A minibinder against a DUF2442 domain-containing protein

The surface covered by this binder is made mostly of β-strands and belongs to a DUF2442 domain-containing protein from a Myxococcales bacterium. Aromatic and aliphatic side chains lie there among serines and charged groups, and a neighbouring loop presents a histidine.

Target sequence: MTDEPLAPEQRDHQGRLMLHLSPSTDRYFLRRTGEKLELELGAEAKDRFTSPSDVFWDYVVRDQGLSLYWERESGLWLVAGDASDENEAQLRSLAPRLRQHLNPERTA

Starting binder sequence: MSEEERERYERVAATVLETAKKYTKNGGRDRDELLRLVEERGFEGEDAKFARDLVDAIANAVIKPGRISPTNLGFAIRDYLKAFLAAN

Backbone model:
Amino acid sequence: MTDEPLAPEQRDHQGRLMLHLSPSTDRYFLRRTGEKLELELGAEAKDRFTSPSDVFWDYVVRDQGLSLYWERESGLWLVAGDASDENEAQLRSLAPRLRQHLNPERTA
Amino acid sequence: MSEEERERYERVAATVLETAKKYTKNGGRDRDELLRLVEERGFEGEDAKFARDLVDAIANAVIKPGRISPTNLGFAIRDYLKAFLAAN
């Protein structure tokens, strides 16, 4: 378990909200998060892109797109599918649950 | 488009992304210099054309606007590839 703090939220070049889920770069965390989305949160898996430095797993949850994004230096992120208020609200609702799943001893 | 063609374009995109990340991490900001580095990877035919298009996508979305970061480069490549595959 890493005790490193999460990075602050960011926006990509198109304004899509990005919420840090884990500073760990172990791809195990990507797999665990994908499993929770698919098995417990009703996510429908869509496209994937994999490279040595970046992995994108796209999903739709309740008709809103989002991505799990693994990046080699910063770890795992949850990313909005667009910049709409509804998509961002869903992201903010899901991120704490996914963070707790990945680090159940973390209270914040 | 066949699964083999899709996988080929994805490999080209991954290679261009790695090249761009290394170049910009070292302070590179010039589209033509990045293109030259990508061309040195030896792509041919349709792959070379696609690689050049990816360099232009990165340049226009990330480099010229001054928004270089590893995440922005990754998103620019993924977004272009996704749109390209959906259109073909």

The binder is a helical protein of 88 residues. Its first helix lies along the target from F49 to D54 and reaches target E71, R72 and E73. Its fourth helix crosses target M18, F49, F56, Y69 and V79, while the loop before that helix meets target H13. All structures and binding effects described here are computed, and none is an experimental measurement. Each step makes one change to the current lead, the best design so far, and is judged against it.

1. E40K leaves predicted affinity about where it was. Position 40 lies in the binder's second helix, and neither glutamate nor lysine keeps up any contact with the target, which probably explains why reversing the charge matters so little. The starting design remains the current lead.

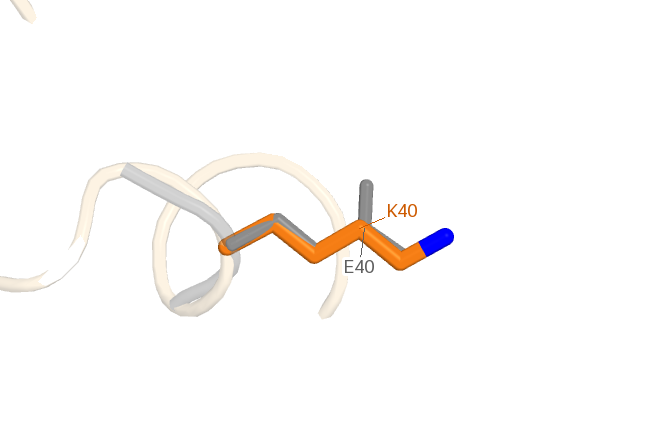
Close-up of E40K, with the old side chain gray and the new one orange; target residues, blue in close-ups, are too distant to be drawn here. Here and below, any dashes link polar atoms that lie close in one sampled model; the description keeps to bonds found in a majority of the models.

2. R67M brings a predicted gain. The arginine, in the loop before the fourth helix, lies against target H13 and hydrogen-bonds to its backbone. Methionine gives up the hydrogen bond but stays against the histidine. A flexible, uncharged side chain may cover this spot at a lower cost than arginine, whose charge is expensive to withdraw from water. R67M is carried forward.

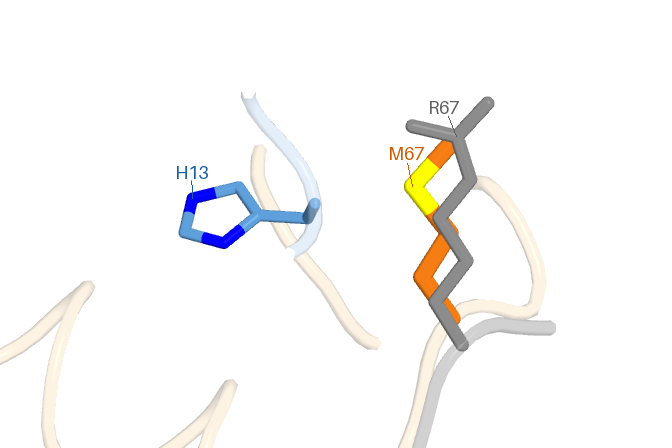
The R67M change beside target H13.

3. With A14D, predicted affinity decreases sharply. This first-helix alanine rests against target S51. Aspartate adds hydrogen bonds to target S51 and S53, but binder A13 loses target F49, and binder E18 loses target P52 and the backbone of S53. New contacts farther away do not compensate. The likely difficulty is that a larger, charged group disturbs a close approach suited to a methyl group. Alanine stays.

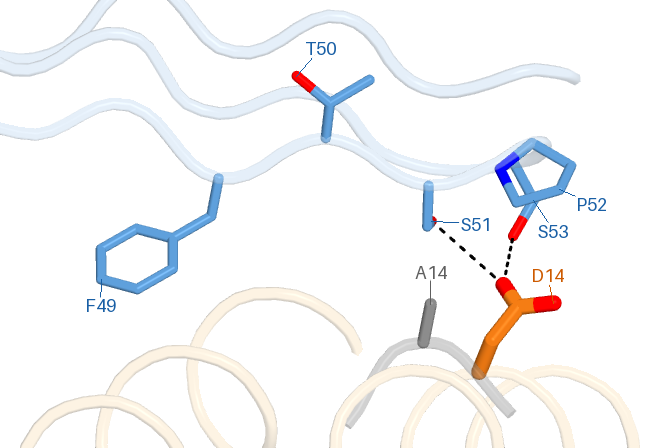
A14D with the target stretch from F49 to S53.

4. T71L makes no appreciable difference to predicted binding. Near the start of the fourth helix, threonine touches target M18 and Y69, and leucine extends that reach to target E71 and W77. Meanwhile binder N72 loses its hold on target H13, and binder K21 its hydrogen bond to target S53. The gains and losses may simply cancel, and the current lead keeps threonine.

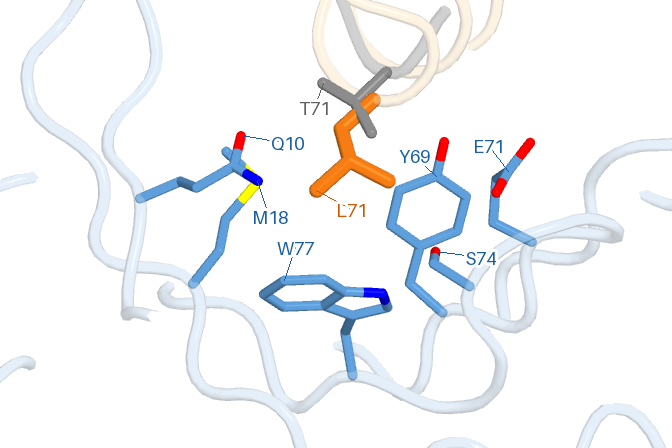
T71L among target M18, Y69, E71 and W77.

5. R78Q produces a large predicted loss. From the fourth helix, arginine lies across target F49 and F56, forms a salt bridge with D58 and hydrogen-bonds to S67. Glutamine retains only the F56 contact. Arginine's length and flat, charged tip seem well matched to a site where aromatic rings adjoin a carboxylate, even with the like charge of target R16 nearby. The change is discarded.

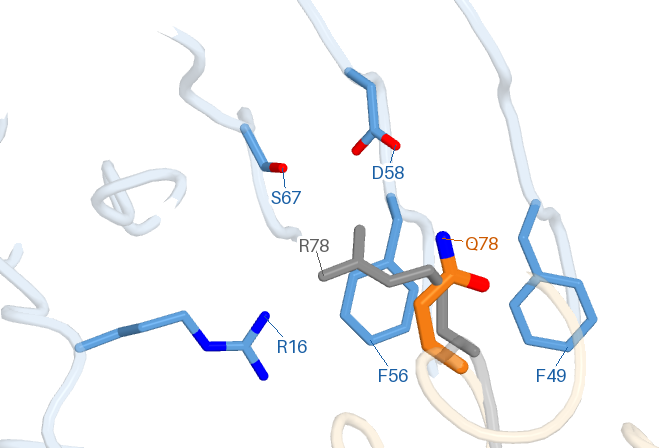
R78Q with target R16, F49, F56, D58 and S67.

6. Predicted affinity decreases with K21A. The first-helix lysine pairs with target D54 and E71 and donates a hydrogen bond to S53, whereas alanine makes no lasting contact. Binder E18, a turn away, also loses its contacts with target P52 and S53. The result suggests that this acidic patch favors a positive partner long enough to reach it. Lysine is retained.

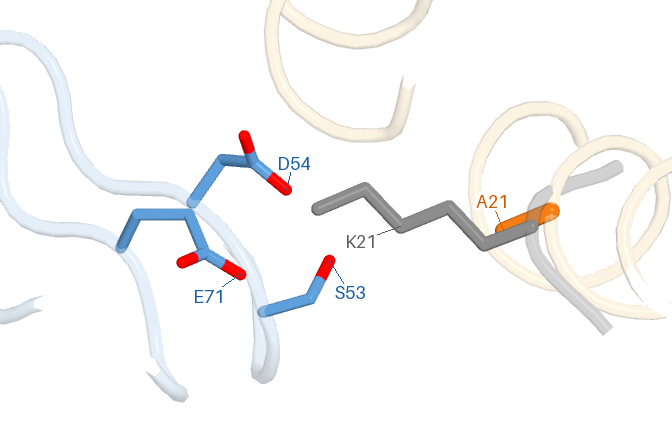
K21A opposite target S53, D54 and E71.

7. Predicted affinity increases with F75L. In the fourth helix, phenylalanine meets target D12, M18, F56, Y69 and V79, and leucine keeps all but Y69. Elsewhere, binder A61 reaches target H13, binder M67 reaches target D12, and binder T71 hydrogen-bonds to target Q10, although binder E18 lets go of target P52 and S53. A smaller hydrophobic side chain may allow this end of the binder to settle more closely. F75L joins R67M in the current lead.

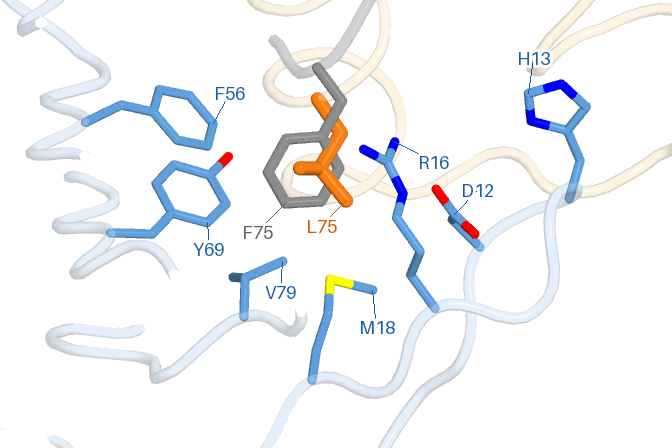
F75L against target D12, M18, F56, Y69 and V79.

8. K25H is essentially neutral for predicted binding. The first-helix lysine forms a salt bridge with target E73, while histidine finds no stable partner. Binder E18 regains a hydrogen bond to target S53. That bond may offset the loss, or the salt bridge may be worth little, as is common for ion pairs exposed to water. The current lead is unchanged.

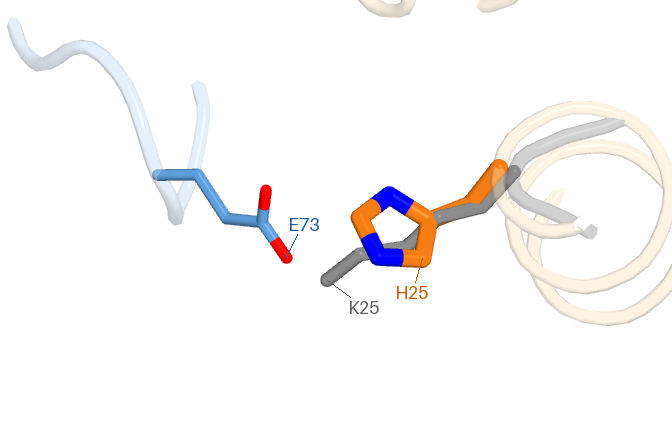
K25H near target E73.

9. After L75I, predicted affinity holds level. Isoleucine shares leucine's contacts with target D12, M18 and F56, and trades V79 for Y69. Since the isomers perform alike and leucine outperforms phenylalanine, the site appears to prefer a medium-sized aliphatic group, with little regard for where it branches. Leucine stays.

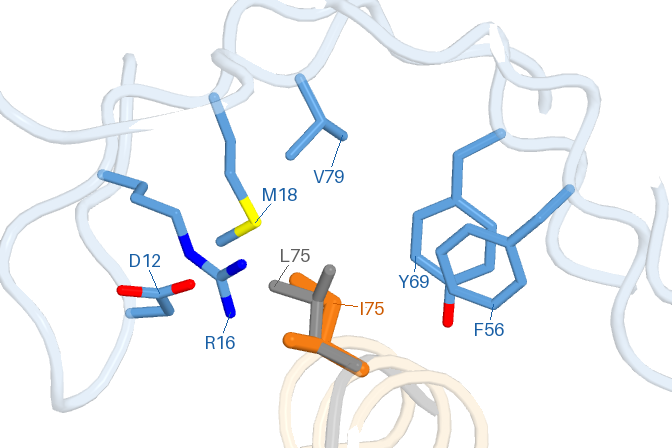
L75I with target D12, M18, F56, Y69 and V79.

10. T71P leads to a steep predicted loss. In the current lead, threonine touches target M18, Y69 and W77, hydrogen-bonds to Q10 and makes a backbone hydrogen bond to Y69. Proline keeps only M18 and W77. Binder S69 and P70 take up hydrogen bonds to target Q10 and Y69, without rescuing the design. Leucine is tolerated here in an earlier lead, so the likelier cause is proline's constrained backbone and missing amide hydrogen, rather than loss of the hydroxyl alone. Threonine is kept.

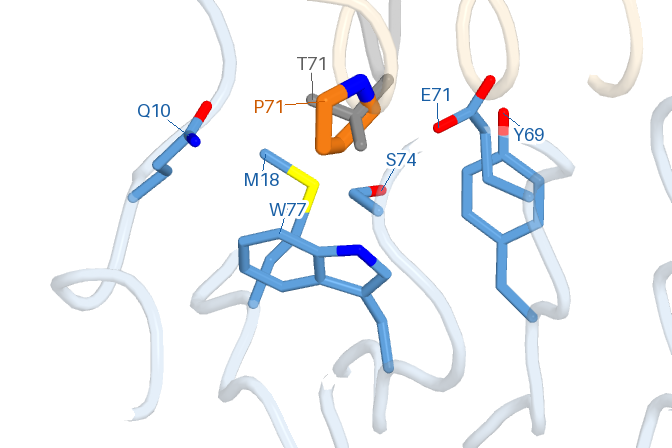
T71P beside target Q10, M18, Y69 and W77.

11. P65T yields neither a clear predicted gain nor a loss. Both residues touch target H13 from the binder loop before the fourth helix, so the contact does not seem to depend on proline's rigid ring. The change is not adopted.

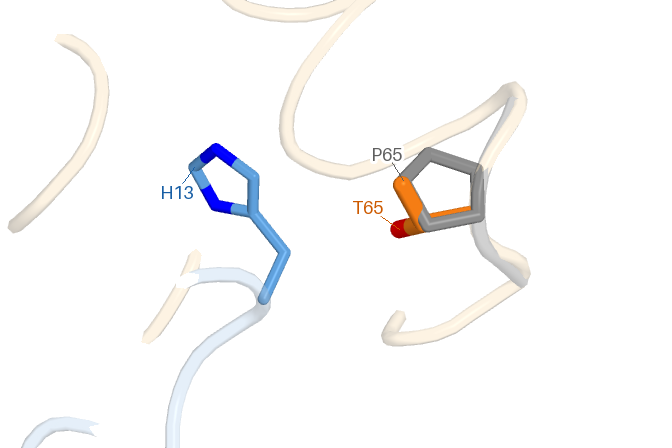
P65T next to target H13.

12. With D79S, predicted binding is much the same. The fourth-helix aspartate forms a salt bridge with target R16 but also sits near the negative charge of target D12. Serine hydrogen-bonds to R16 and removes that repulsion, plausibly an even exchange. Nearby hydrogen bonds, including that from binder R78 to target S67, disappear without an evident net cost. The current lead keeps aspartate.

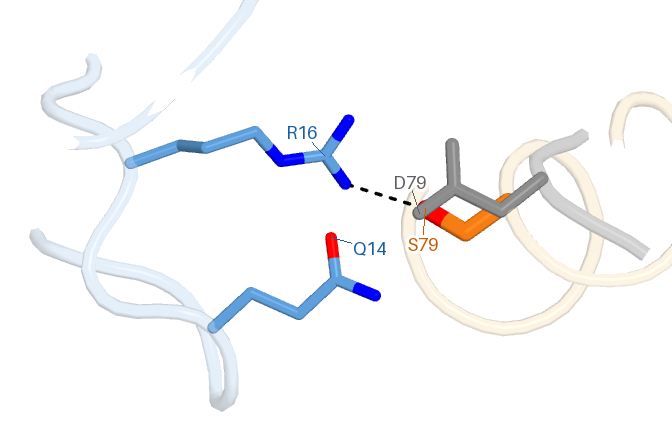
D79S with target Q14 and R16.

13. L17I has little effect on predicted affinity. Leucine in the first helix lies against target D54, and isoleucine preserves that contact while adding target F49. Binder L75 meanwhile shifts from target M18 to R16. Side chains of equal volume apparently fill position 17 about equally well, and leucine remains.

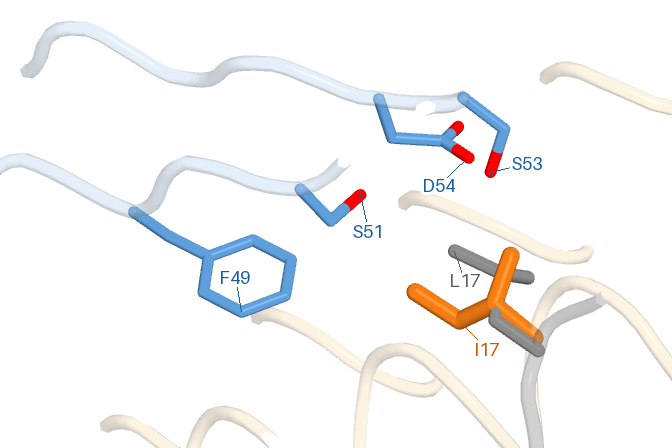
L17I among target F49, S51, S53 and D54.

14. K21L results in a predicted loss. Leucine only grazes target S53 and D54 and cannot replace lysine's salt bridges to D54 and E71. Binder E18 recovers its contacts with target P52 and S53, but those that binder A61, M67 and T71 acquired with F75L are lost. Alanine and leucine both fall short here, which points to the charged amine as the useful feature. Lysine again stays.

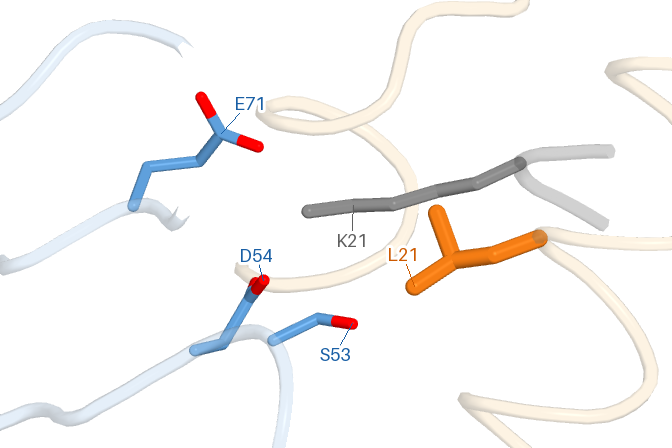
K21L facing target S53, D54 and E71.

15. Predicted affinity is effectively unchanged by P65I. Proline touches target H13, and isoleucine touches both D12 and H13, but binder M67 loses those same partners. One loop residue seems to take over from another with no net benefit. Proline is retained.

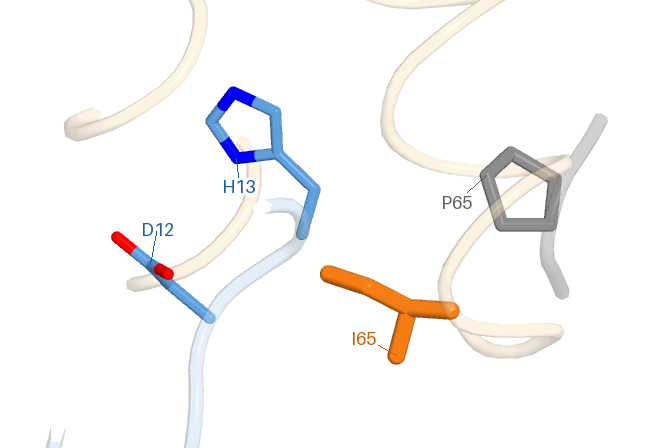
P65I alongside target D12 and H13.

16. L17F causes a large decrease in predicted affinity. Phenylalanine keeps leucine's contact with target D54 and adds S53, while binder T71 loses its backbone hydrogen bond to target Y69. These contacts do not explain the size of the loss, since that bond also disappears in neutral steps. Given that leucine and isoleucine both fit, the ring may be too bulky for the space. The change is discarded.

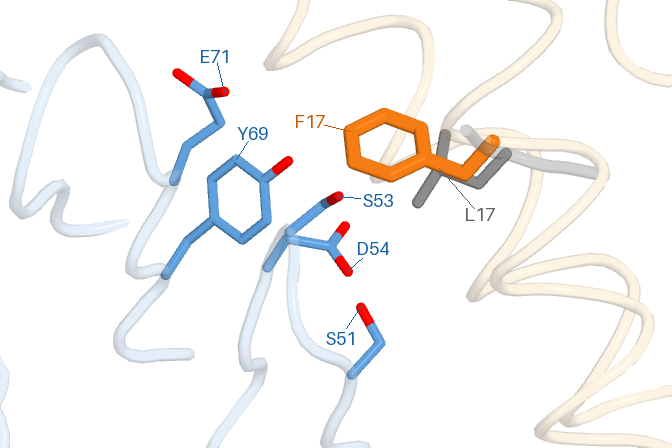
L17F with target S51, S53, D54, Y69 and E71.

The best design is R67M+F75L. It shows a large predicted gain over the starting binder, and its interface is modelled with confidence.

Final binder sequence: MSEEERERYERVAATVLETAKKYTKNGGRDRDELLRLVEERGFEGEDAKFARDLVDAIANAVIKPGMISPTNLGLAIRDYLKAFLAAN

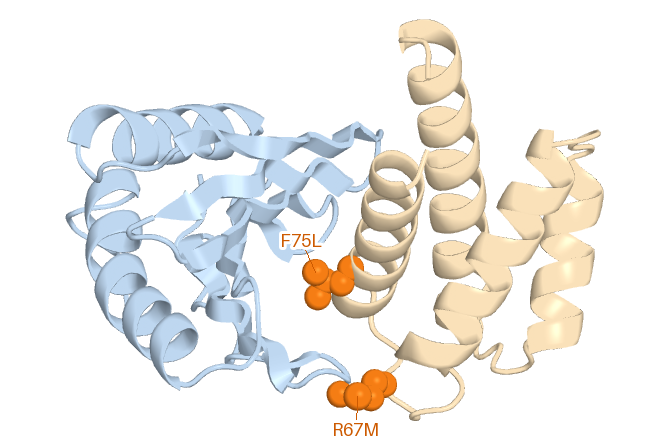
The final complex, with the target pale blue, the binder pale orange and the side chains changed by R67M+F75L as orange spheres.

On this target, the predictions favor a hydrophobic centre of moderate bulk flanked by well-placed positive charges. Binder position 78 is best served by arginine, which spans target F49 and F56 and pairs with D58. Binder position 21 favors lysine, facing target D54 and E71. Leucine or isoleucine suits binder position 75, over target M18 and F56, and methionine is preferred to arginine at binder position 67, beside target H13. Along the binder's first helix, the predictions favor a small alanine at 14 and leucine or isoleucine at 17, while position 71 in the fourth helix accepts threonine or leucine.

Binder positions 25, 40, 65 and 79 tolerate the replacements tried, so a modelled salt bridge or contact does not by itself mark a residue as essential. The predictions weigh against aspartate at binder position 14, a bulky ring at 17, proline at 71, and removal of the positive side chain at either 21 or 78.